The target is a histidine phosphatase family protein from Desulfobacteraceae; the sequence may be one domain of it.

Target sequence: MSCRLILVSHALTQWNIEGRIQGHTDVPLNNEGRTMAQCLAKRLARETIHAVYASDLKRSVQTAKPTAEQKSLEIILDIRLREGRSINQERSDTYPTLPFSREVETETDLYQRMTAALSDIARSHDGQTVLVISHGGSIEVFINHFLEKTREILIRYQGIRMALNRLRYDSGRWQCIRLNEDDFFRK

Starting binder sequence: MEELEKAAKEAIKNPTPEALDRLIKAIQEFNVKELGYDKRPSEEAVIFFAKLLRLARKNGIPIYV

This is the structural model for those sequences.
């Protein structure tokens, strides 16, 4: 059997509106973001979902919460689903003399932890469908690493719409079923 | 797009704190102006931004948005 995974980035925060890089800073959803999270739950209302995962950052948990409540599921937290840690955005005062913080993540680092997390989740839910709320950079790095041979790039807009990315995991291999599904926010 | 591309190329070539600051500011401005909250951004702007961030990451400047 296989696991079907619906991979979605968190909804809108005030830092998204301001164009600021959030990384591991625990910025919550803004009011519009809370409305977007409710819209996600409505979009998924008729779909069978057996588990809900999120990163431990507030914006991810808050995005997952309406769907989890609607499905009577707990949100399972996995720190490996966090956004990639970028250069010096939140710690510029801490490291003014270095080009990069030693705590930043390479693309390889991020891919490795996202792959580990998503594969562990998929193996735990064989024959099931799982919602996973993560972050734009982490999702892009994971999916685009898979698609590199085809030169396709996952394009996701974080400020206006959450896109659904539907994947299948079977016997150690990922398959993209449908990427960048965003039509439920068109109005 | 020209300003963001220039800032990225300069930071890749010579990643001083000043060049990185200019890149981060250019990213913030691009996010607000071209990727905007209220509108579907152009596919071209989104593809350009994704490729530029990926180029920066591959050249040792890890940025995720």
């Amino acid at each position: 059997m296989s696991c079907r995974l619906i991979l979605v980035s968190h909804a809108l925060t005030q830092w998204n509106i301001e164009g600021r890089i959030q990384g591991h800073t625990d910025v919550p959803l803004n009011n519009e973001g809370r409305t977007m999270a409710q819209c996600l739950a409505k979009r998924l209302a008729r779909e069978t979902i057996h588990a809900v995962y999120a990163s431990d950052l507030k914006r991810s948990v808050q995005t997952a919460k309406p769907t989890a409540e609607q499905k009577s599921l707990e949100i399972i937290l996995d720190i490996r689903l966090r956004e990639g840690r970028s250069i010096n955005q939140e710690r510029s005062d801490t490291y003014p003399t270095l080009p990069f913080s030693r705590e930043v993540e390479t693309e390889t680092d991020l891919y490795q932890r996202m792959t580990a997390a998503l594969s562990d989740i998929a193996r735990s839910h064989d024959g099931q469908t799982v919602l996973v709320i993560s972050h734009g950079g982490s999702i892009e790095v994971f999916i685009n690493h898979f698609l590199e041979k085809t030169r396709e790039i996952l394009i996701r807009y974080q400020g206006i719409r959450m896109a659904l990315n539907r994947l299948r995991y079977d016997s150690g291999r990922w398959q993209c079923i449908r990427l960048n599904e965003d039509d439920f926010f068109r109005k | 797009m020209e300003e963001l591309e220039k800032a990225a190329k300069e930071a890749i070539k010579n990643p001083t704190p000043e060049a990185l600051d200019r890149l981060i500011k250019a990213i913030q401005e691009f996010n607000v102006k071209e990727l905007g909250y209220d509108k579907r951004p152009s596919e071209e702007a989104v593809i350009f931004f994704a490729k530029l961030l990926r180029l920066a990451r591959k050249n040792g400047i890890p940025i995720y948005v």

Structures and binding outcomes alike are computed here, not measured, so even the plausible ones are only predictions.

## Mutant 1: L35M

The first change is in a binder loop. L35 only grazes the target's I160, and methionine replaces it with a longer, more flexible hydrophobic side chain.

Predicted binding is about the same, and the starting design remains the working design. M35 now brushes the target's Q158 instead, while the binder's I61 settles against I87 of the target. Swapping one hydrophobic residue for another at the rim of the interface probably alters too little to matter.

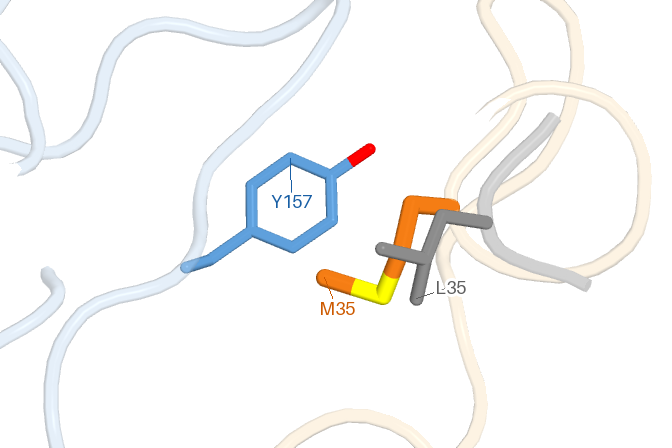
L35M, with the old side chain in gray, the new one in orange and the target's Y157 in blue. Each close-up shows one of several predicted models, with close polar atoms joined by dashes; some don't hold up in repeat predictions, and the text doesn't count them.

## Mutant 2: V46I

V46 sits on the binder's helix 3, where it rests against the target's I155. Isoleucine keeps the branched hydrophobic shape and adds a little length.

Computed binding stays level, and the change is not carried forward. I46 lightly meets the target's R156 and Q158 rather than I155, and the binder's L20 loses its contact with I87. The small increase in size seems to trade contacts rather than add to them.

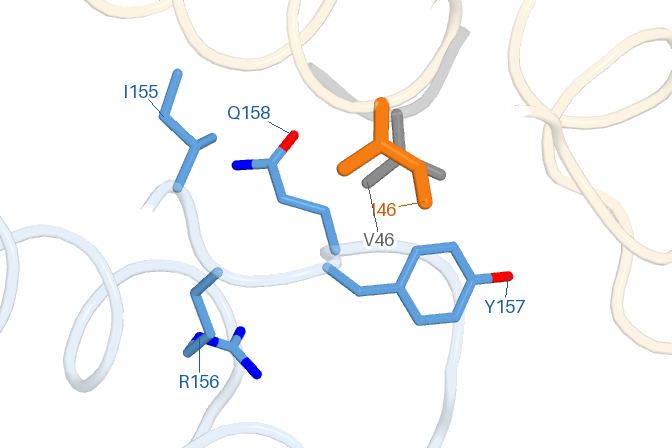
V46I beside the target's I155, R156, Y157 and Q158.

## Mutant 3: V46F

The same valine, still lying against the target's I155, is now exchanged for phenylalanine, which is much larger and aromatic.

The modelled interaction gets stronger, and V46F joins the working design. F46 covers the target's Y157, Q158 and G159. The whole binder also shifts in its predicted position: Q28 gains a hydrogen bond to E90, R54 gains a salt bridge with E107, and R40 is no longer crowded by the like-charged R161. The larger ring probably helps by covering more surface, though the shift makes its own share hard to judge.

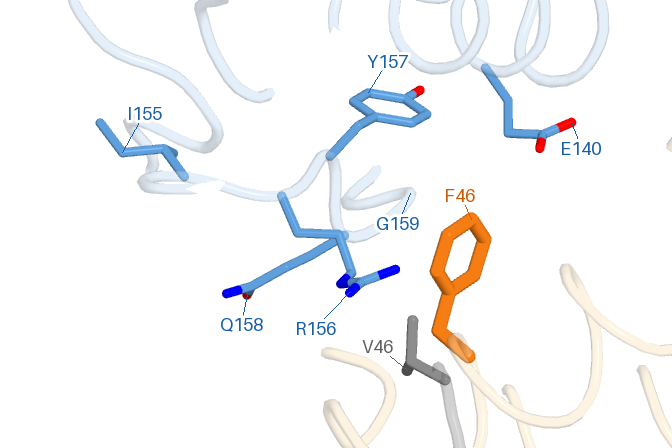
V46F near the target's E140, I155, R156, Y157, Q158 and G159.

## Mutant 4: Y37W

Y37, in a binder loop, lies against the target's L12 and I17. Tryptophan offers a bigger aromatic surface without tyrosine's hydroxyl.

This mutant is neither a better nor a poorer predicted binder, so Y37 stays. W37 keeps L12 and I17 and adds E32. Elsewhere, the binder's I24 reaches I21 and P41 reaches I160, but N31 loses both its hydrogen bond and its packing at G19. Both residues are aromatic, which may be what this spot mainly asks for.

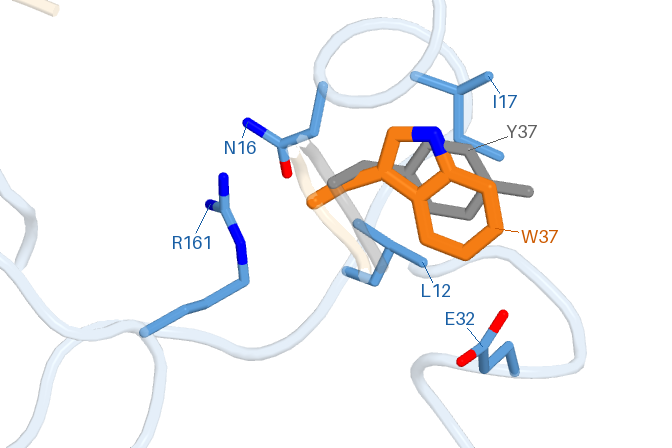
Y37W with the target's L12, N16, I17, E32 and R161.

## Mutant 5: I27Y

I27 is on the binder's helix 2 and has no steady contact with the target. The change replaces its compact hydrophobic side chain with a larger aromatic one carrying a hydroxyl.

Predicted binding is far weaker, and the change is dropped. Y27 finds no steady target contact either. N31 loses its hydrogen bond to G19 and F46 loses its contact with G159, while Y64 gains one with S86. These modest shifts do not fully explain so large a drop; the bulkier residue may fit poorly within the binder itself.

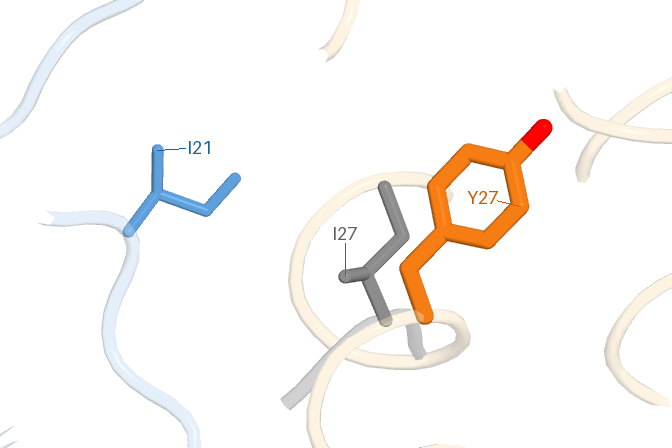
I27Y and the target's I21.

## Mutant 6: N31Y/R54Y/R57T

Three changes come together. On helix 2, the side chain of N31 hydrogen-bonds to the backbone of the target's G19 and rests on that residue. On helix 3, R54 forms salt bridges with E107 and E148, and R57 does so with E107 and E140.

The combination is computed to be very unfavorable, and the working design stands. The model gives no reliable placement for this mutant, so its new contacts cannot be read. Two positive charges facing target glutamates are gone, which is a likely cost, but the three changes cannot be separated here.

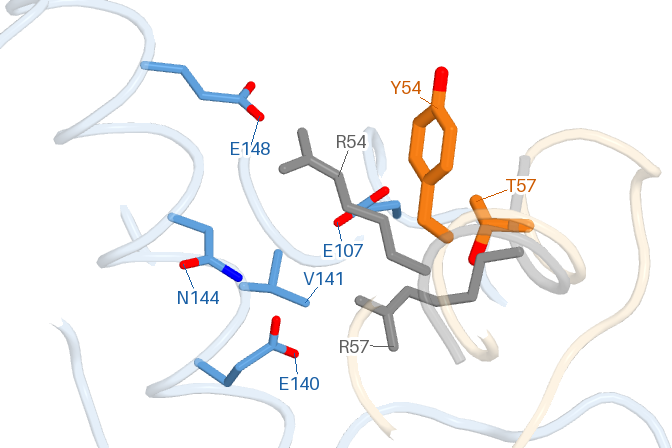
R54Y and R57T, laid onto the earlier design's pose, near the target's E107, E140, V141, N144 and E148.

## Mutant 7: Q28R/R40F/Y64F

Again three binder residues change. Q28 touches the target's G19 and R20 and hydrogen-bonds to E90. R40 lies against I160 and pairs with D182, with the like-charged R186 close by. Y64 nestles among E83, G84, R85, L110 and V141; its side chain hydrogen-bonds to the backbone of E105, T106 and E107, and its own backbone bonds to S86.

Computed binding goes down sharply, and none of the three is kept. No dependable pose emerges, so the new contacts are unknown. Phenylalanine lacks the hydroxyl that Y64 uses for its side-chain hydrogen bonds, a plausible part of the loss, but the other two changes may share the blame.

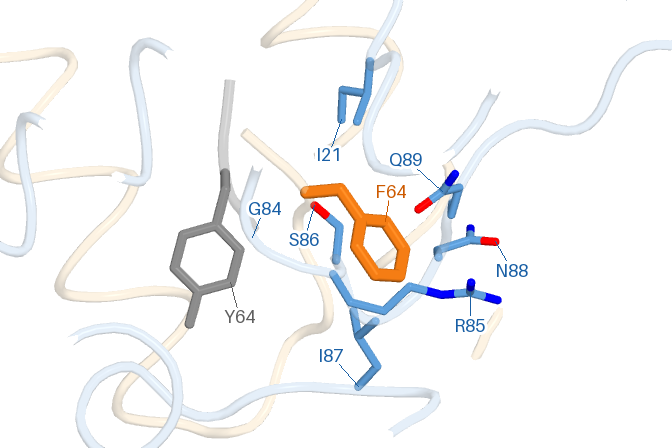
Y64F, laid onto the earlier design's pose, among the target's I21, G84, R85, S86, I87, N88 and Q89.

## Mutant 8: N31R

N31 is changed alone this time, to arginine. In the working design its side chain hydrogen-bonds to the backbone of the target's G19 and rests on the same residue.

This is a better predicted binder, and R31 is carried forward. The new side chain still lies on G19 and now hydrogen-bonds to the backbone of both G19 and R20. I24 moves from N88 to I21, and Y64 gains S86, while Q28 loses its bond to E90 and R54 its salt bridge with E107. Arginine's greater length and hydrogen-bonding capacity probably account for the wider reach.

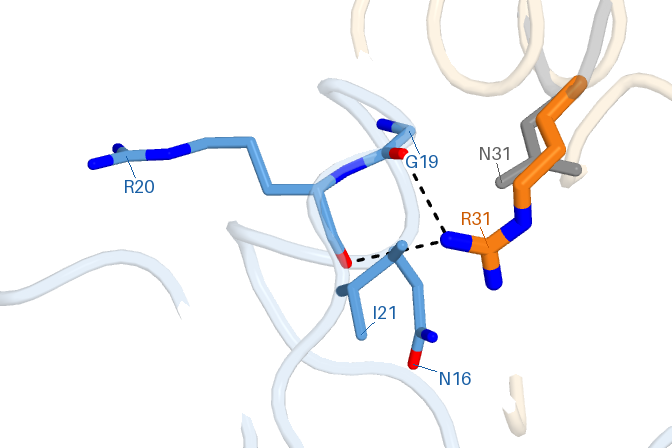
N31R at the target's N16, G19, R20 and I21.

## Mutant 9: R57Q

R57, on helix 3, lies against the target's E107 and forms salt bridges with E107 and E140. Glutamine is polar but carries no charge.

The modelled interaction gets far weaker, and R57 is retained. Q57 merely skims E107, and Y64 also loses its contact with S86. As a single change, this points to the positive charge: without it, neither glutamate can be paired from this position.

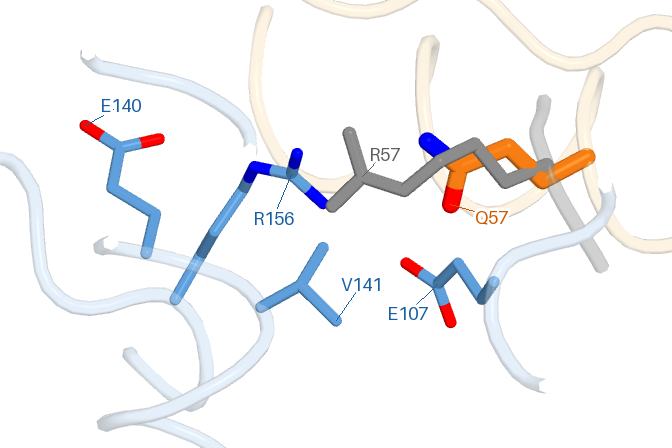
R57Q facing the target's E107, E140, V141 and R156.

## Mutant 10: D21E/F46V/A50M

On helix 2, D21 grazes the target's N88 and becomes the longer glutamate. On helix 3, F46, which covers Y157 and Q158, returns to the original valine, and A50, which just reaches E140, becomes methionine.

Predicted binding is stronger, and all three changes enter the working design. E21 still only skims N88. V46 lies against R156 and Y157, M50 now rests firmly on E140, and the binder's I63 gains I21. The longer methionine may fill space that alanine left open, but the improvement belongs to the set.

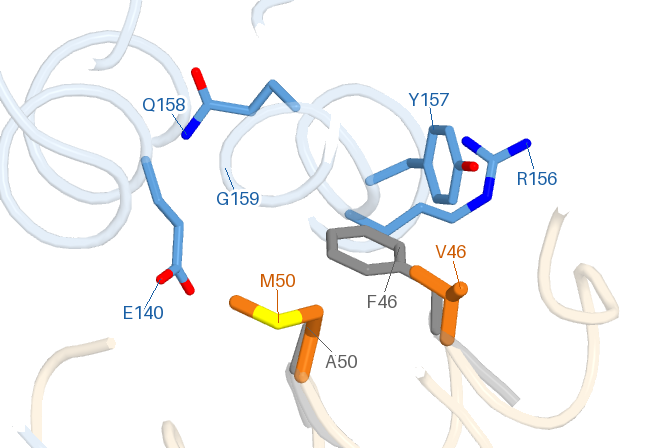
F46V and A50M beside the target's E140, R156, Y157, Q158 and G159.

## Mutant 11: M50R

M50, newly in place on helix 3, rests on the target's E140. Arginine would put a positive charge beside that glutamate.

This is a poorer predicted binder, and M50 stays. R50 does form the salt bridge with E140, touches R156 and Q158, and hydrogen-bonds through its side chain to the backbone of Y157. Yet R57 loses its own salt bridge with E140, Y37 loses I160, and Y64 loses S86. The new arginine probably competes with R57 for the same glutamate.

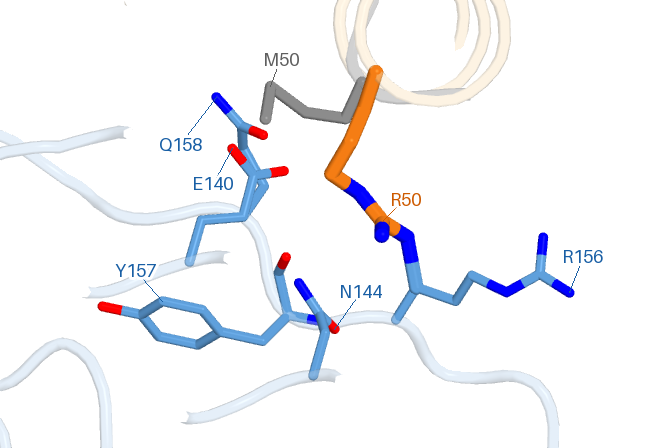
M50R near the target's E140, N144, R156, Y157 and Q158.

## Mutant 12: R54K

R54, also on helix 3, now makes only light contact with the target's E107, E140 and N144. Lysine has a different shape but the same positive charge.

Computed binding does not move appreciably, and the working design is unchanged. K54 forms a salt bridge with E107. Keeping the charge near these glutamates likely explains why the swap is tolerated.

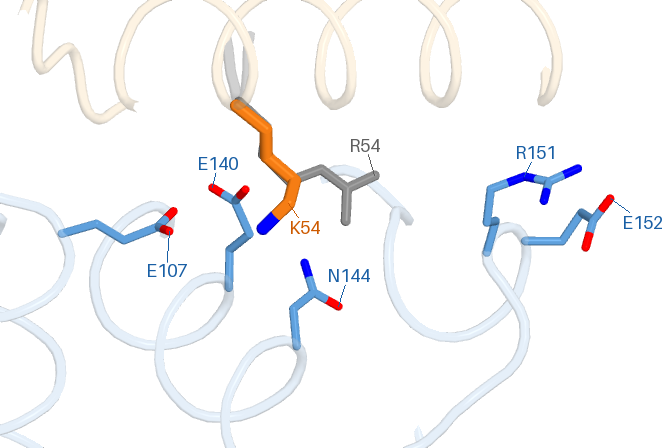
R54K by the target's E107, E140, N144, R151 and E152.

## Mutant 13: E21Q

E21, on helix 2, just grazes the target's N88. Glutamine is similar in size but removes the negative charge.

The mutant is predicted to bind about as well as the working design, which keeps E21. Q21 has no steady contact with the target. With so little contact to begin with, the charge at this position probably counts for little.

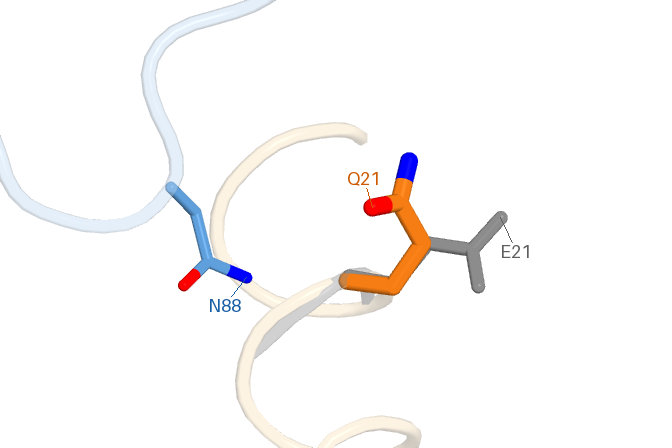
E21Q and the target's N88.

## Mutant 14: I27E/R57E/G60A

Three changes are combined. I27, on helix 2, brushes the target's I21; R57, on helix 3, forms salt bridges with E107 and E140; and G60, in a loop, lightly touches I87.

The set is computed to be highly unfavorable and is discarded. It has no trustworthy pose from which to read contacts. E57 would place a negative charge near two target glutamates, where repulsion is expected. That agrees with the loss seen for R57Q, though I27E and G60A may also contribute.

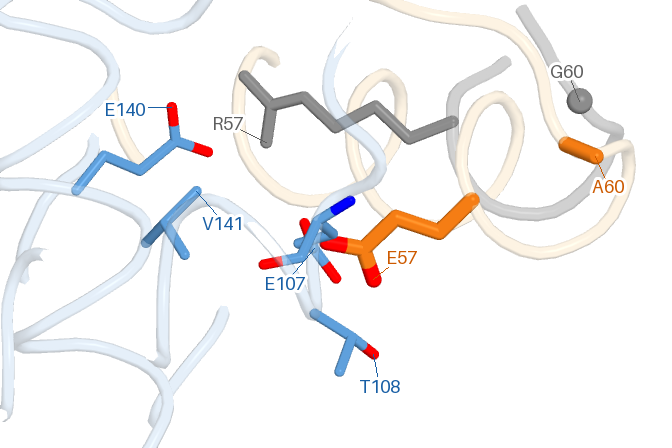
R57E and G60A, laid onto the earlier design's pose, near the target's E107, T108, E140 and V141.

## Mutant 15: R40P

R40, in a binder loop, forms a salt bridge with the target's D182 but also sits close to the like-charged R186. Proline removes the charge and stiffens the chain.

Predicted binding holds steady, and R40 remains. P40 makes no steady contact, while R54 picks up a salt bridge with E140. Attraction to D182 and repulsion from R186 may largely cancel, leaving R40 with little net value.

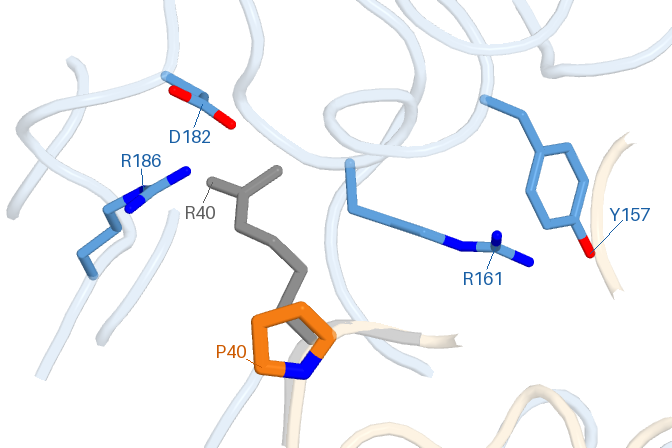
R40P near the target's Y157, R161, D182 and R186.

## Mutant 16: D38E/K39R/I47A

D38 and K39 are in a loop, and I47 is on helix 3. Only K39 touches the target, through a hydrogen bond from its backbone to R161.

The modelled interaction gets weaker, and the three changes are rejected. None of the new residues has a steady target contact, so K39's backbone bond is gone. Y37 also loses I160 and I63 loses I21, though R54 gains a salt bridge with E140. The smaller A47 may loosen packing inside the binder, but the set does not show which change matters.

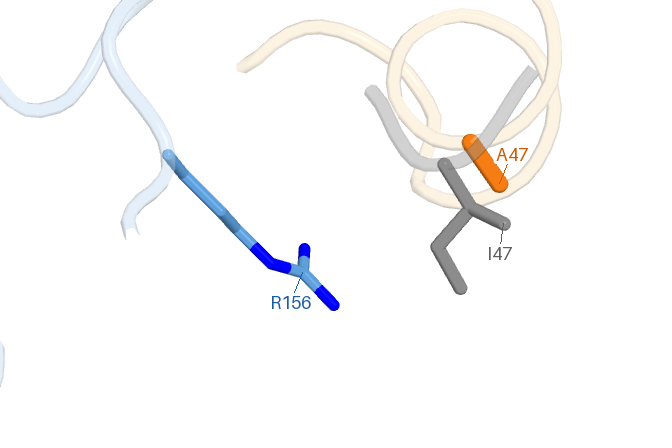
I47A and the target's R156.

## Mutant 17: V32I

V32, on helix 2, lies against the target's E18. Isoleucine is slightly larger and equally hydrophobic.

Computed binding goes down, and V32 is kept. I32 still rests on E18, and the only listed loss is Y64's contact with S86. The contacts explain little; the extra bulk may simply fit less well.

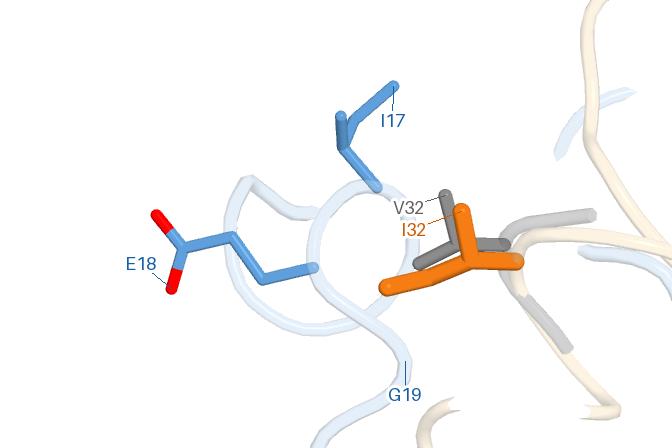
V32I at the target's I17, E18 and G19.

## Mutant 18: Y37W

This change returns, now in a working design that carries R31, V46 and M50. Here Y37 lies against the target's L12, N16 and I160, and its side chain hydrogen-bonds to the backbone of I160.

Once more, predicted binding is essentially unchanged, and Y37 stays. W37 contacts L12, I17 and E32 instead. Its broad aromatic surface may make up for the lost hydrogen bond.

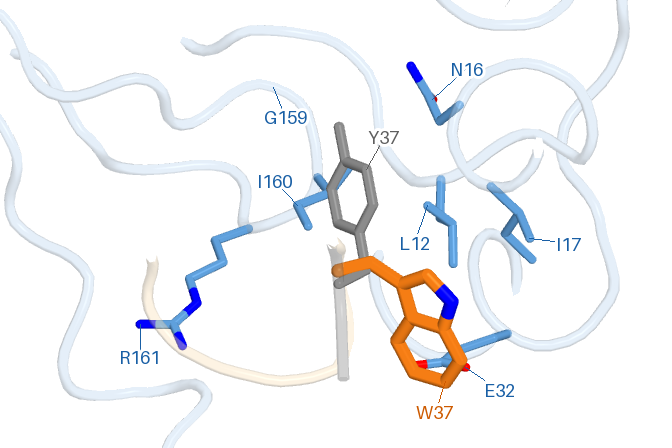
Y37W among the target's L12, N16, I17, E32, G159, I160 and R161.

## Final design and lessons

The best design is the one set by D21E/F46V/A50M. It differs from the start by D21E, N31R and A50M, and is predicted to bind far more strongly.

Final binder sequence: MEELEKAAKEAIKNPTPEALERLIKAIQEFRVKELGYDKRPSEEAVIFFMKLLRLARKNGIPIYV

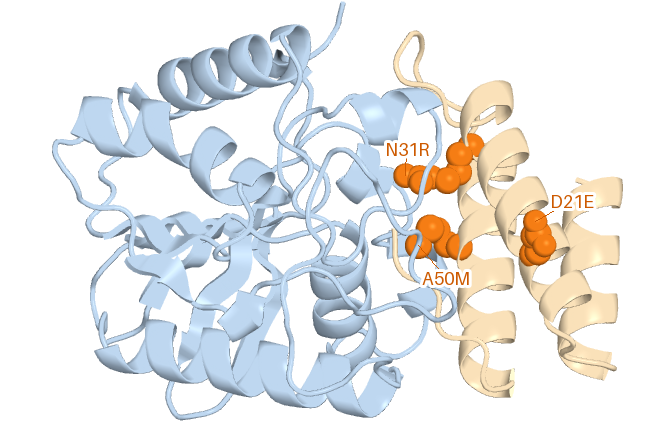
The whole final complex, with the target in pale blue, the binder in pale orange and the side chains that differ from the start as orange spheres.

The predictions favor a positive charge at position 57, facing the target's E107 and E140. R57Q alone costs a great deal, and both sets that remove this arginine also fail badly. A second arginine at 50 is not a bonus, since it appears to draw E140 away from R57. Methionine is the better choice there, although its advantage over alanine was seen only alongside other changes.

At position 31, a long side chain that can hydrogen-bond to the backbone of G19 and R20 is favored: arginine improves on asparagine. Position 37 suits a large aromatic residue, with tyrosine and tryptophan about equal. Y64 has the richest set of contacts, combining an aromatic ring with a hydroxyl that bonds to the target's backbone. Keeping it looks prudent, but it was changed only as part of a set.

Position 46 accepts hydrophobic residues of different sizes. Phenylalanine helped in the starting design, yet valine returned within a better set, so the preferred size depends on the surroundings or remains unsettled. Valine at 32 is favored over isoleucine.

Residues with little target contact still deserve care. Replacing I27 with tyrosine is very costly, so a compact hydrophobic residue is the safer choice there. By contrast, the single changes at 21, 35, 40 and 54 make little difference, with lysine at 54 preserving the positive charge.

What to avoid, then, is losing or reversing the charge at 57, crowding E140 with a competing arginine, and adding bulk at 27 or 32.